# Side-chain chemistry at a minibinder interface with a PEGA domain-containing protein

A surface that mixes exposed nonpolar groups with charged ones poses a double problem: a binder must cover the former without stripping the latter of water and leaving them unpaired. The site studied here, on a PEGA domain-containing protein from Alcaligenaceae, placed a tryptophan, an isoleucine and several prolines alongside a glutamate and a lysine.

Target sequence, possibly a single domain of the protein: MAPQEEAPKPKPVPVLVRLDIRPWGEVWINGVARGISPPVKELRLIPGKYQVLLRNADLPPYRATLEVKPGKPAVISHAFQ

Starting minibinder, 71 residues: MITAEDFEELIEAIKQAPRISQKRAGLKAATTYFRTHLGEGKSEEERERTRQLLKAAWDWLREEERKAARS

This is the structural model for those sequences.
């Protein structure tokens, strides 16, 4: 039987993504609601590409693609108006 | 971790929105977030404090809506 100490496959390690949304915004990542910022101040996302949607009532929504890289903290920043 | 003080800060930002529709949308979003995260290790006192802050904010919005309707 193969060794018990299997060579570890790299497991995705979540990366810190800070939110700086002014004055406030609903946060959606890949179509999933993640909450409202400013009470939500950060997310933990595994490396990958994400579709970001920020909403504030009837103001124009903000959409962007965010690439999260291993070990590299990121920021989602947007000011409505 | 989201505290009652964090919710108070959000509520104040929502109140400053210029239109009733923006105020309402913000309070709906804040309420949904609170309900979704009830179990985040907060004490029952902290949860009750946040609940009361949100209730007061909705009462405030109802009065704002009443004033706008009497234009």
């Amino acid at each position: 039987m193969a060794p018990q100490e299997e060579a570890p496959k790299p497991k995705p390690v979540p990366v810190l993504v800070r939110l700086d949304i002014r004055p406030w915004g609903e946060v959606w990542i890949n179509g999933v609601a993640r909450g409202i910022s400013p009470p939500v101040k950060e997310l933990r996302l595994i490396p990958g590409k994400y579709q970001v949607l920020l909403r504030n009532a009837d103001l124009p929504p903000y959409r962007a693609t965010l690439e999260v890289k291993p070990g590299k903290p990121a920021v989602i920043s947007h000011a409505f108006q | 971790m989201i505290t009652a003080e964090d919710f108070e800060e959000l509520i104040e930002a929502i109140k400053q929105a210029p239109r009733i529709s923006q105020k309402r949308a913000g309070l709906k979003a804040a309420t949904t977030y609170f309900r979704t995260h009830l179990g985040e290790g907060k004490s029952e006192e902290e949860r009750e404090r946040t609940r009361q802050l949100l209730k007061a904010a909705w009462d405030w919005l109802r009065e704002e809506e009443r004033k706008a309707a009497r234009s």

All structures and outcomes were computational, decided by structure prediction and not by assay.

Initially, the binder's first helix laid Leu10 and Ile14 against target Trp24, while its second set Ala29 against target Glu26 and Tyr33 against target Ile36. Each trial mutated the running best, the top design up to that point. Residues belong to the binder unless assigned to the target.

## The connecting loop and the helical faces

In trial 1, Arg19 to Pro with Gln22 to Ser gave a predicted decrease in binding. Arg19, in the loop between the helices, had formed a salt bridge with target Asp58, and Gln22, in helix 2, had rested on target Ala57. The variant could not be placed reliably, so the loss of these contacts was only a possible cause.

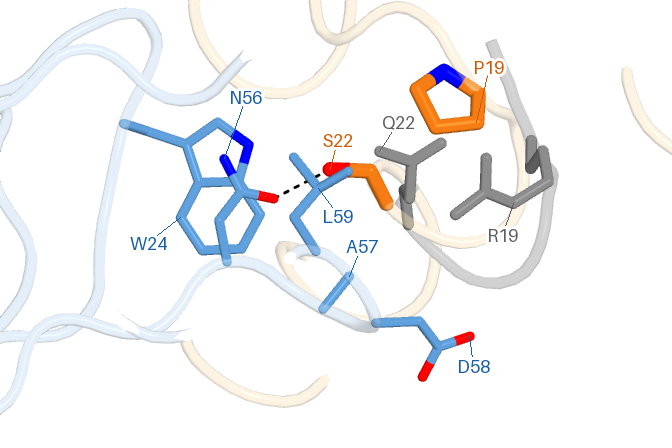
Arg19 to Pro and Gln22 to Ser near target Ala57 and Asp58, with old side chains gray, new ones orange and target residues blue. Each close-up shows one of several predicted models, with close polar atoms joined by dashes; a bond that most other predictions lack is treated as absent in the text.

Given Ala13 to Val and Ala29 to Arg, the trial 2 variant was expected to fall short of the running best. Ala13, in helix 1, had grazed target Pro23 and Trp24, while Ala29 had met target Glu26. Larger side chains may have crowded the interface, although no dependable structure emerged to show it.

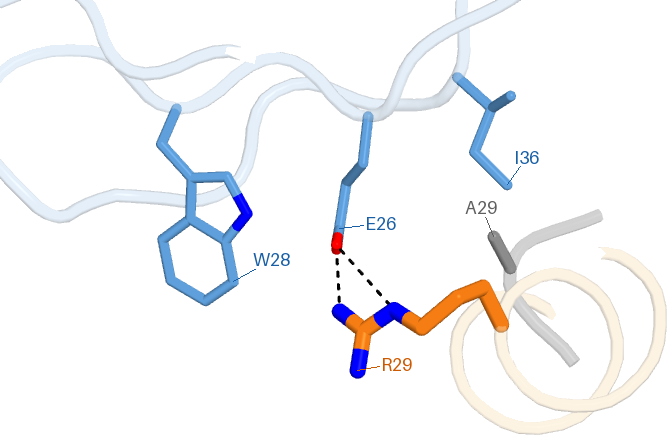
Ala29 to Arg beside target Glu26, Trp28 and Ile36.

In trial 3, Ile2 to Val, Ala13 to Lys and Ile14 to Ser greatly lowered predicted affinity. Ile2, in the N-terminal loop, had touched target Pro39, and Ile14 had covered target Trp24. The new arrangement was uncertain, but polar groups plausibly made a poor cover for the indole ring.

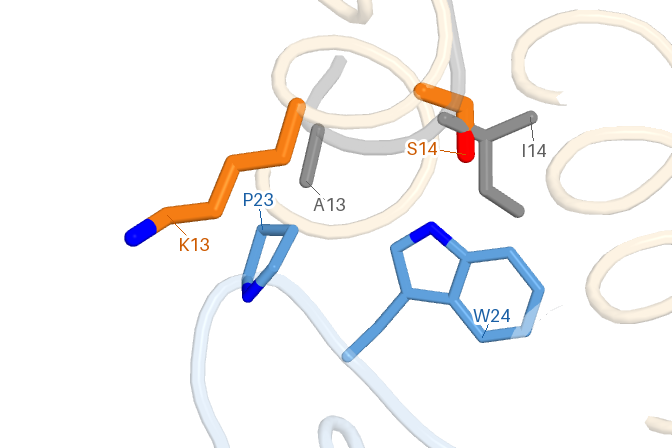
Ala13 to Lys and Ile14 to Ser beside target Pro23 and Trp24.

With Ala29 to Thr, Gly39 to Ala and Lys42 to Met, the trial 4 binder was predicted to outbind the running best by a wide margin, and all three were carried forward. Thr29 reached target Trp24 as well as Glu26, although other contacts lapsed, including the Arg19 salt bridge. Threonine may have filled a small gap. Neither Ala39 in helix 2 nor Met42 in the following loop held a steady contact, but alanine could have stabilized the helix, so credit could not be assigned.

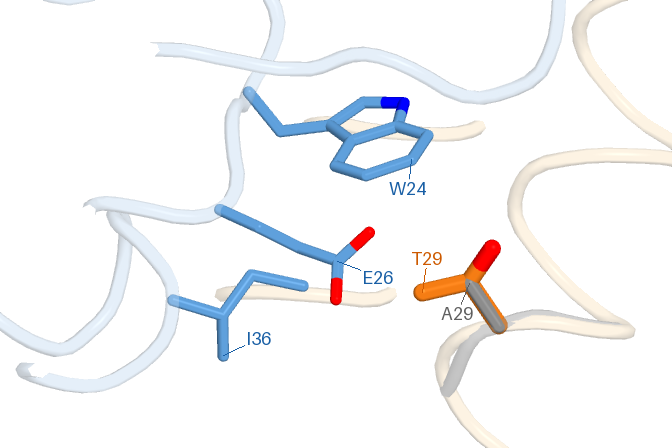
Ala29 to Thr near target Trp24, Glu26 and Ile36, with the old binder superimposed on the new pose.

## The second helix and the charged residues

For Thr31 to Glu and Thr32 to Arg in trial 5, the computed change in binding was an increase, and both were retained. Neither helix 2 threonine had engaged the target. Glu31 still did not, but Arg32 formed a salt bridge with target Glu26, and Tyr33 gained packing and a hydrogen bond there. Supplying that carboxylate with partners was the likeliest benefit.

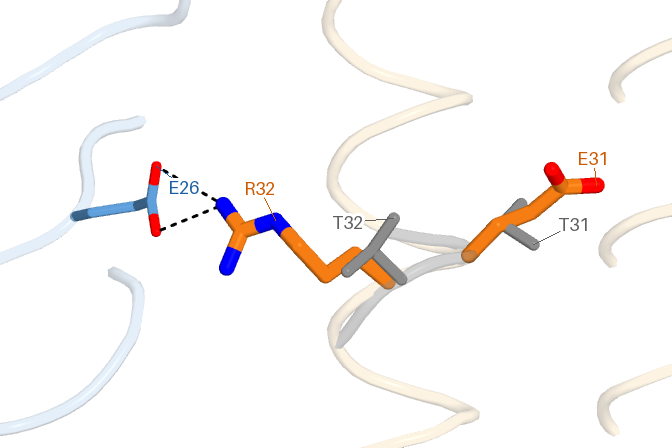
Thr31 to Glu and Thr32 to Arg with target Glu26.

Given Gln22 to Thr and Tyr33 to Ile, the trial 6 variant was expected to fall far short of the running best. Gln22 had by then formed a hydrogen bond to the backbone of target Gln81, whereas Thr22 merely brushed target Asn56. Ile33 kept contact with target Ile36 but lost target Glu26 and Gly35. Either missing hydrogen bond could have mattered.

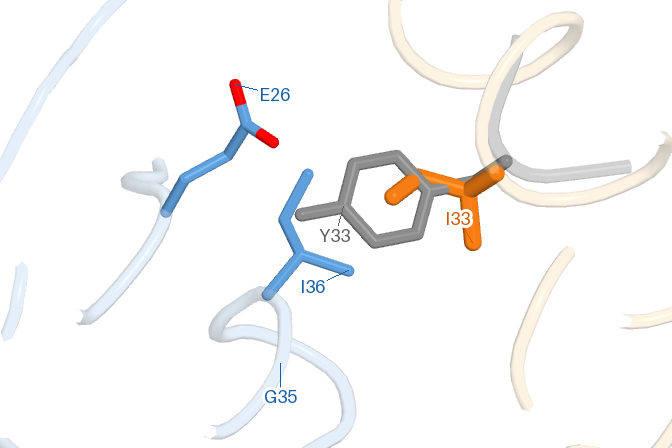
Tyr33 to Ile beside target Glu26, Gly35 and Ile36.

In trial 7, Ala13 to Ile and Thr29 to Lys sharply reduced modelled affinity. Position 13 moved from target Pro38 to target Pro23 and Trp24, while Lys29 left that tryptophan and paired with target Glu26. The binder shifted, breaking the salt bridges from Arg32 to target Glu26 and from Glu9, in helix 1, to target Lys41. The new ion pair apparently failed to repay this disruption.

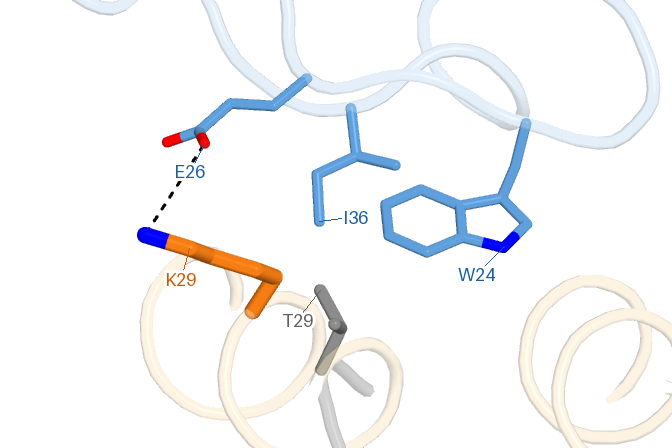
Thr29 to Lys beside target Trp24, Glu26 and Ile36.

With Glu9 to Gln, Arg19 to Leu and Arg32 to Ile, the trial 8 binder was predicted to underperform the running best. Arg19 had little contact to lose, but the other mutations removed the salt bridges to target Lys41 and Glu26, and Thr29 and Tyr33 also withdrew from that glutamate. This suggested that complementary charges helped seat the helices.

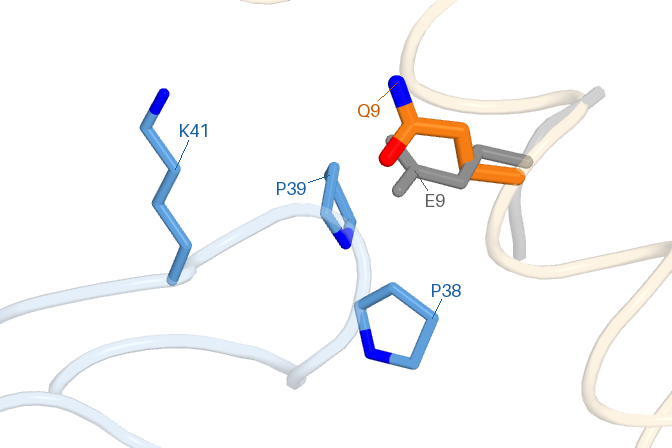
Glu9 to Gln near target Pro38, Pro39 and Lys41.

## The binder's N-terminus and the target's C-terminus

In trial 9, Ile2 to Met with Leu38 to Ile gave a predicted increase in binding, and both entered the running best. Ile2 had ceased to make steady contact, whereas Met2 lay against target Ile36 and Pro39. Its longer, flexible chain probably suited this nonpolar patch, despite some packing lost elsewhere. Position 38, in helix 2, stayed off the target but may have acted indirectly.

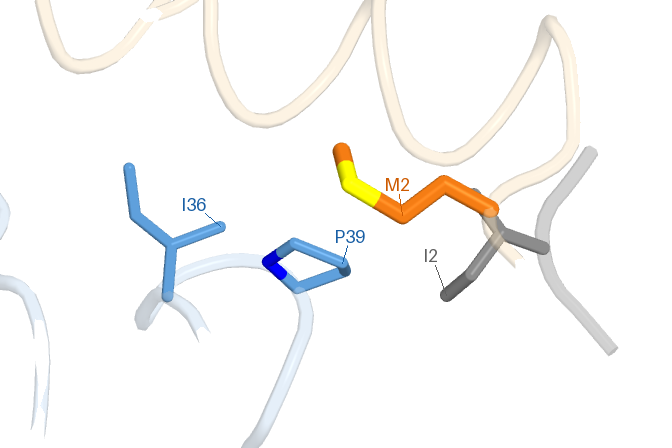
Ile2 to Met beside target Ile36 and Pro39.

Given Asp6 to Val and Gln22 to Lys, the trial 10 variant was expected to bind far more weakly than the running best. Val6, in helix 1, still met target Pro39, but Met2 lost its packing. Lys22 rested on target Leu59, and the backbone of target Gln81 lost its hydrogen bonds from Gln22 and from Arg19, which by then also reached it. Both ends of the interface seemed to have loosened.

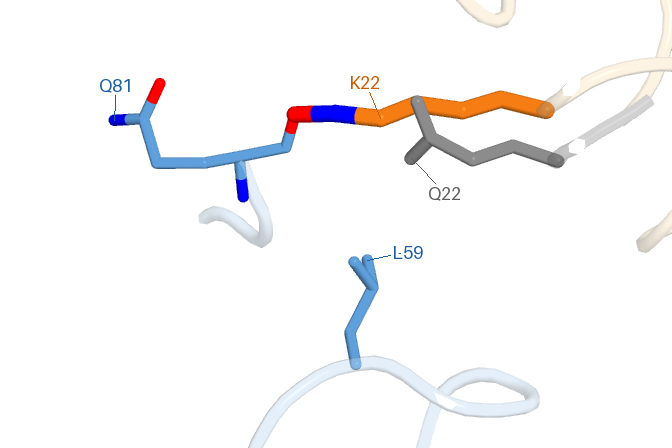
Gln22 to Lys near target Leu59 and Gln81.

In trial 11, Asp6 to Val and Arg19 to Tyr greatly decreased computed affinity. Tyr19 made no lasting contact, and both hydrogen bonds to target Gln81 disappeared. Val6 again kept target Pro39 while Met2 disengaged, a repetition that implicated the valine without isolating it.

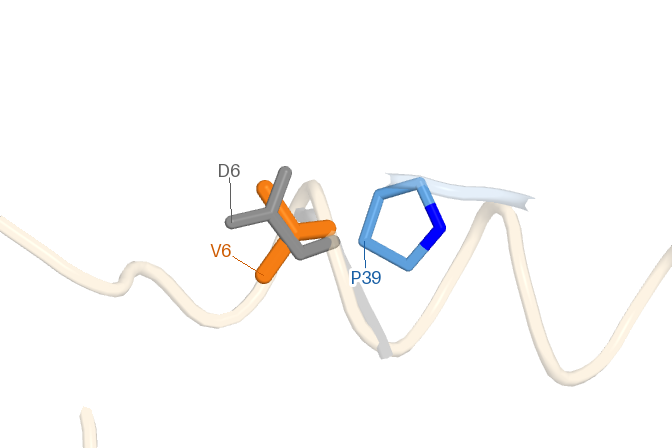
Asp6 to Val beside target Pro39.

With Gln22 to Ile and Arg32 to Leu, the trial 12 binder was predicted to trail the running best. Ile22 traded the hydrogen bond to target Gln81 for contact with target Leu59, and Leu32 could not pair with target Glu26. Helix 1 gained packing against the target's prolines, although Leu10 left target Trp24. The added nonpolar contact apparently did not offset these losses.

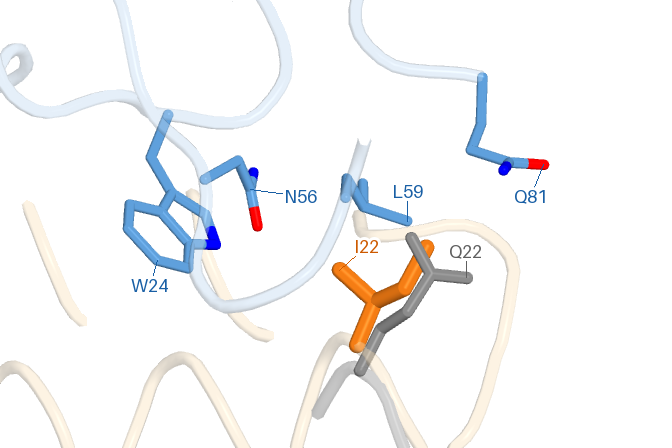
Gln22 to Ile near target Trp24, Asn56, Leu59 and Gln81.

## The central tryptophan and the neighboring strands

For Arg19 to Asn and Tyr33 to His in trial 13, predicted binding was essentially unchanged, and neither was adopted. His33 preserved the hydrogen bond to target Glu26 and the contact with target Ile36, suggesting that another polar ring could serve. Both hydrogen bonds to target Gln81 vanished, so they were either dispensable or offset, perhaps by renewed contact between Thr29 and target Glu26.

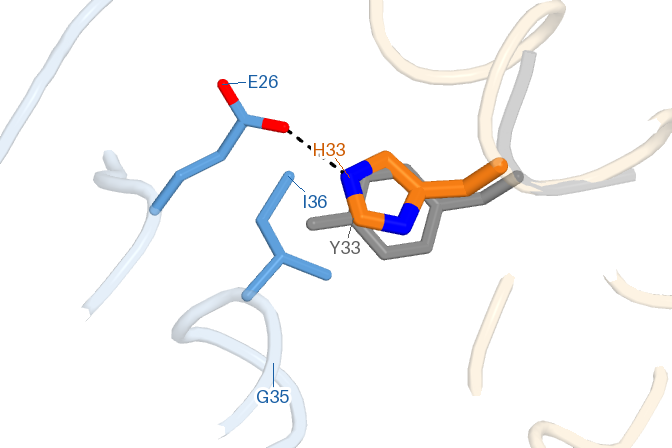
Tyr33 to His beside target Glu26, Gly35 and Ile36.

Given Gln22 to Phe, Thr29 to Asn and Tyr33 to Phe, the trial 14 variant was expected to fall far below the running best. Phe22 spread over target Pro23, Leu59, Phe80 and Gln81, and Asn29 still met target Trp24. However, Phe33 lacked the hydroxyl that had bonded to target Glu26, and the Arg32 salt bridge also broke. Leaving that carboxylate unpaired may have outweighed the new packing.

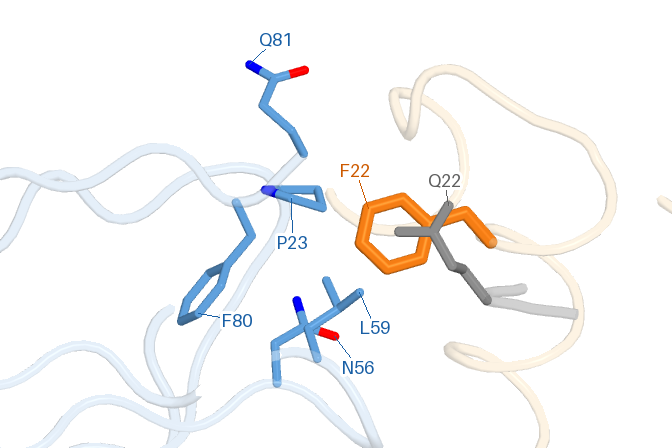
Gln22 to Phe among target Pro23, Leu59, Phe80 and Gln81.

In trial 15, Ala13 to Phe, Thr29 to Gly and Tyr33 to Ile severely reduced predicted affinity. No reliable complex was obtained. Plausible causes included excess bulk near target Pro38, a helix-weakening glycine that uncovered target Trp24, and removal of a hydrogen-bond donor to target Glu26.

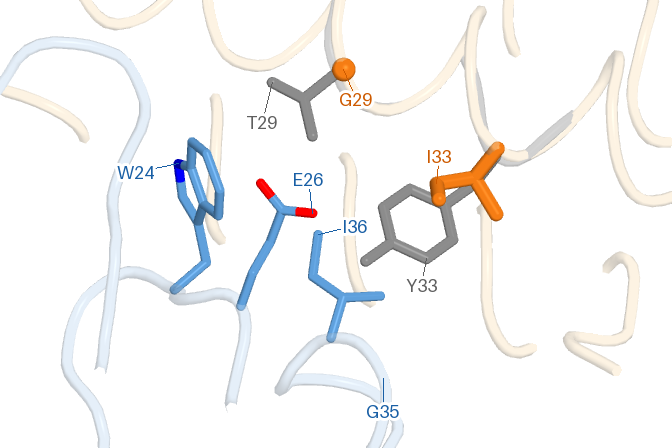
Thr29 to Gly and Tyr33 to Ile near target Trp24, Glu26 and Ile36, with the variant superimposed on the earlier design's pose.

With Met2 to Ile, Arg32 to Leu and Phe34 to Tyr, the trial 16 binder was predicted to underperform the running best. Ile2 reached target Pro39 but not target Ile36, and neither Leu32 nor Tyr33 engaged target Glu26. Position 34, in helix 2, remained out of contact, making the other two mutations the likelier causes.

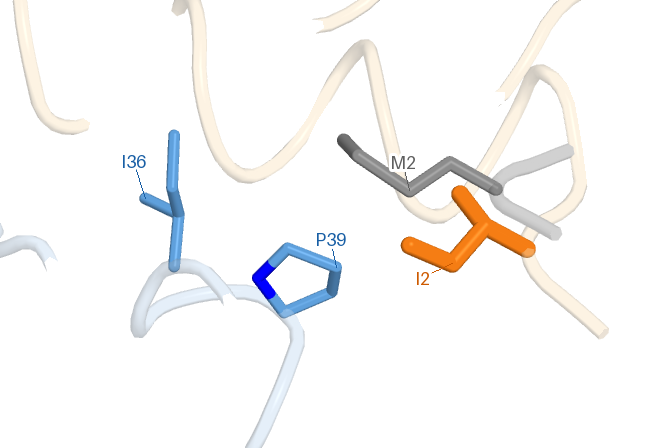
Met2 to Ile beside target Ile36 and Pro39.

For Gln22 to Glu, Gly26 to Lys and Arg32 to Ala in trial 17, the computed change in binding was a large decrease. The mutations removed side chains that had bonded to target Gln81 and Glu26, and put lysine where a helix 2 glycine had skimmed target Trp24. Crowding was conceivable, but the binder's placement was too uncertain to tell.

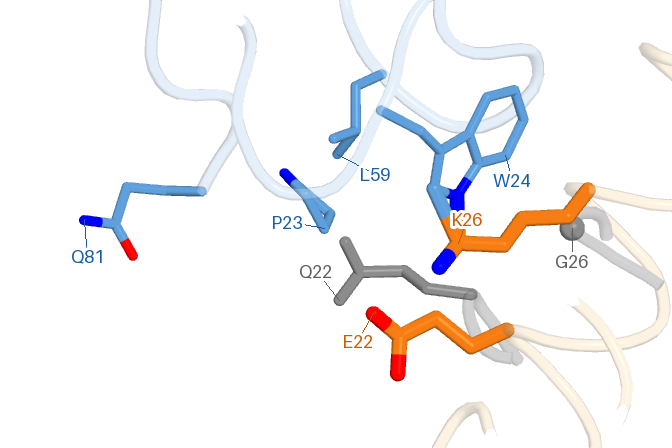
Gln22 to Glu and Gly26 to Lys near target Pro23, Trp24, Leu59 and Gln81.

Given Ile14 to Val and Ala25 to Ser, the trial 18 variant was expected roughly to equal the running best, which was kept. Val14 still covered target Trp24, and Ser25, in helix 2, only grazed target Ala57, as alanine had. Arg19 lost its hydrogen bond to target Gln81, again with little apparent cost.

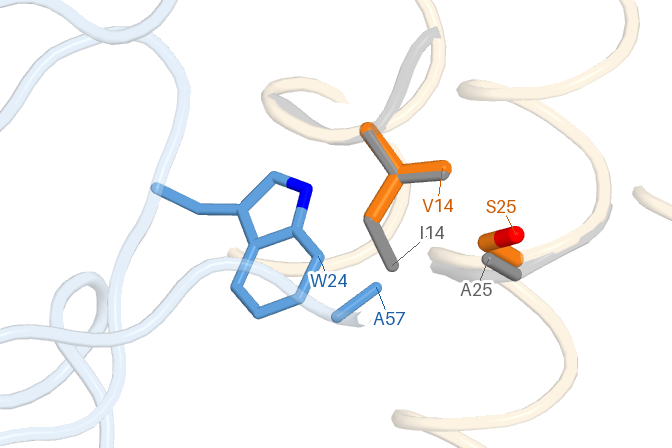
Ile14 to Val and Ala25 to Ser with target Trp24 and Ala57.

In trial 19, Asp6 to Tyr and Ile14 to Met greatly lowered modelled affinity. Met14 stayed on target Trp24, and Tyr6 kept target Pro39 while adding a hydrogen bond to the backbone of target Ile36. Yet Met2 lost both of the latter residues, as it had with Val6, suggesting that replacing Asp6 disturbed the N-terminal packing.

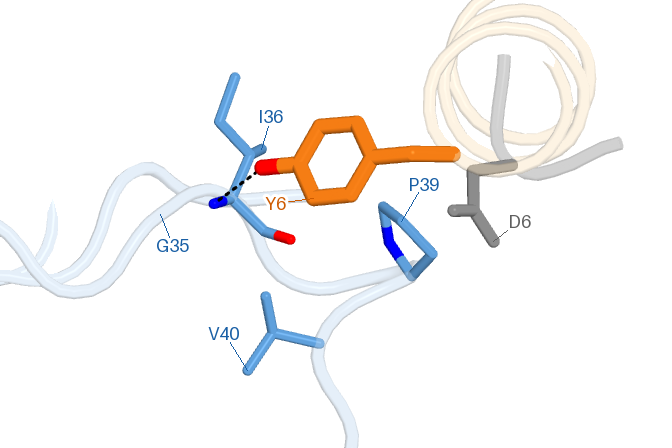
Asp6 to Tyr near target Gly35, Ile36, Pro39 and Val40.

## The assembled interface

The best design overall came from trial 9 and was predicted to bind far better than the start. It carried Ile2 to Met, Ala29 to Thr, Thr31 to Glu, Thr32 to Arg, Leu38 to Ile, Gly39 to Ala and Lys42 to Met.

Final sequence: MMTAEDFEELIEAIKQAPRISQKRAGLKTAERYFRTHIAEGMSEEERERTRQLLKAAWDWLREEERKAARS

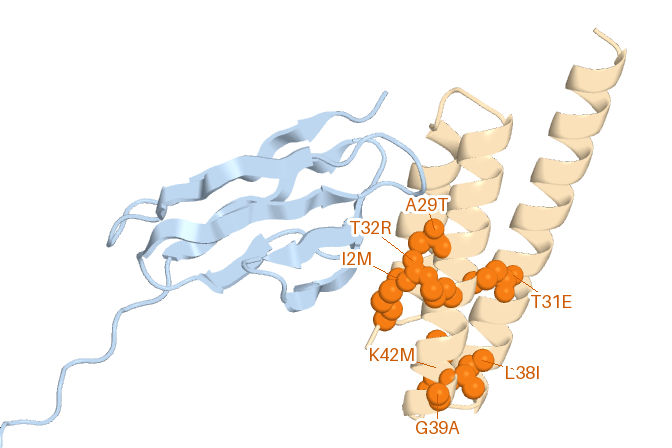
The final complex, with the target pale blue, the binder pale orange and side chains that differ from the start as orange spheres.

The predictions favored moderately sized side chains over the target's nonpolar surface: Leu10, Thr29 and isoleucine or valine at position 14 against target Trp24, Ala13 against target Pro38, and Met2 across target Ile36 and Pro39, with Asp6 retained nearby. They also favored partners for the target's charges, namely Glu9 for target Lys41, and Arg32 with a hydrogen-bonding ring at position 33, tyrosine or histidine, for target Glu26. Glutamine was preferred at position 22, although the hydrogen bonds to target Gln81 did not appear essential.

Because mutations always came in groups, each preference remained an inference. The predictions disfavored variants that put bulk at positions 13, 26 or 29, displaced Met2, or gained nonpolar contact at the price of leaving target Glu26 unpaired.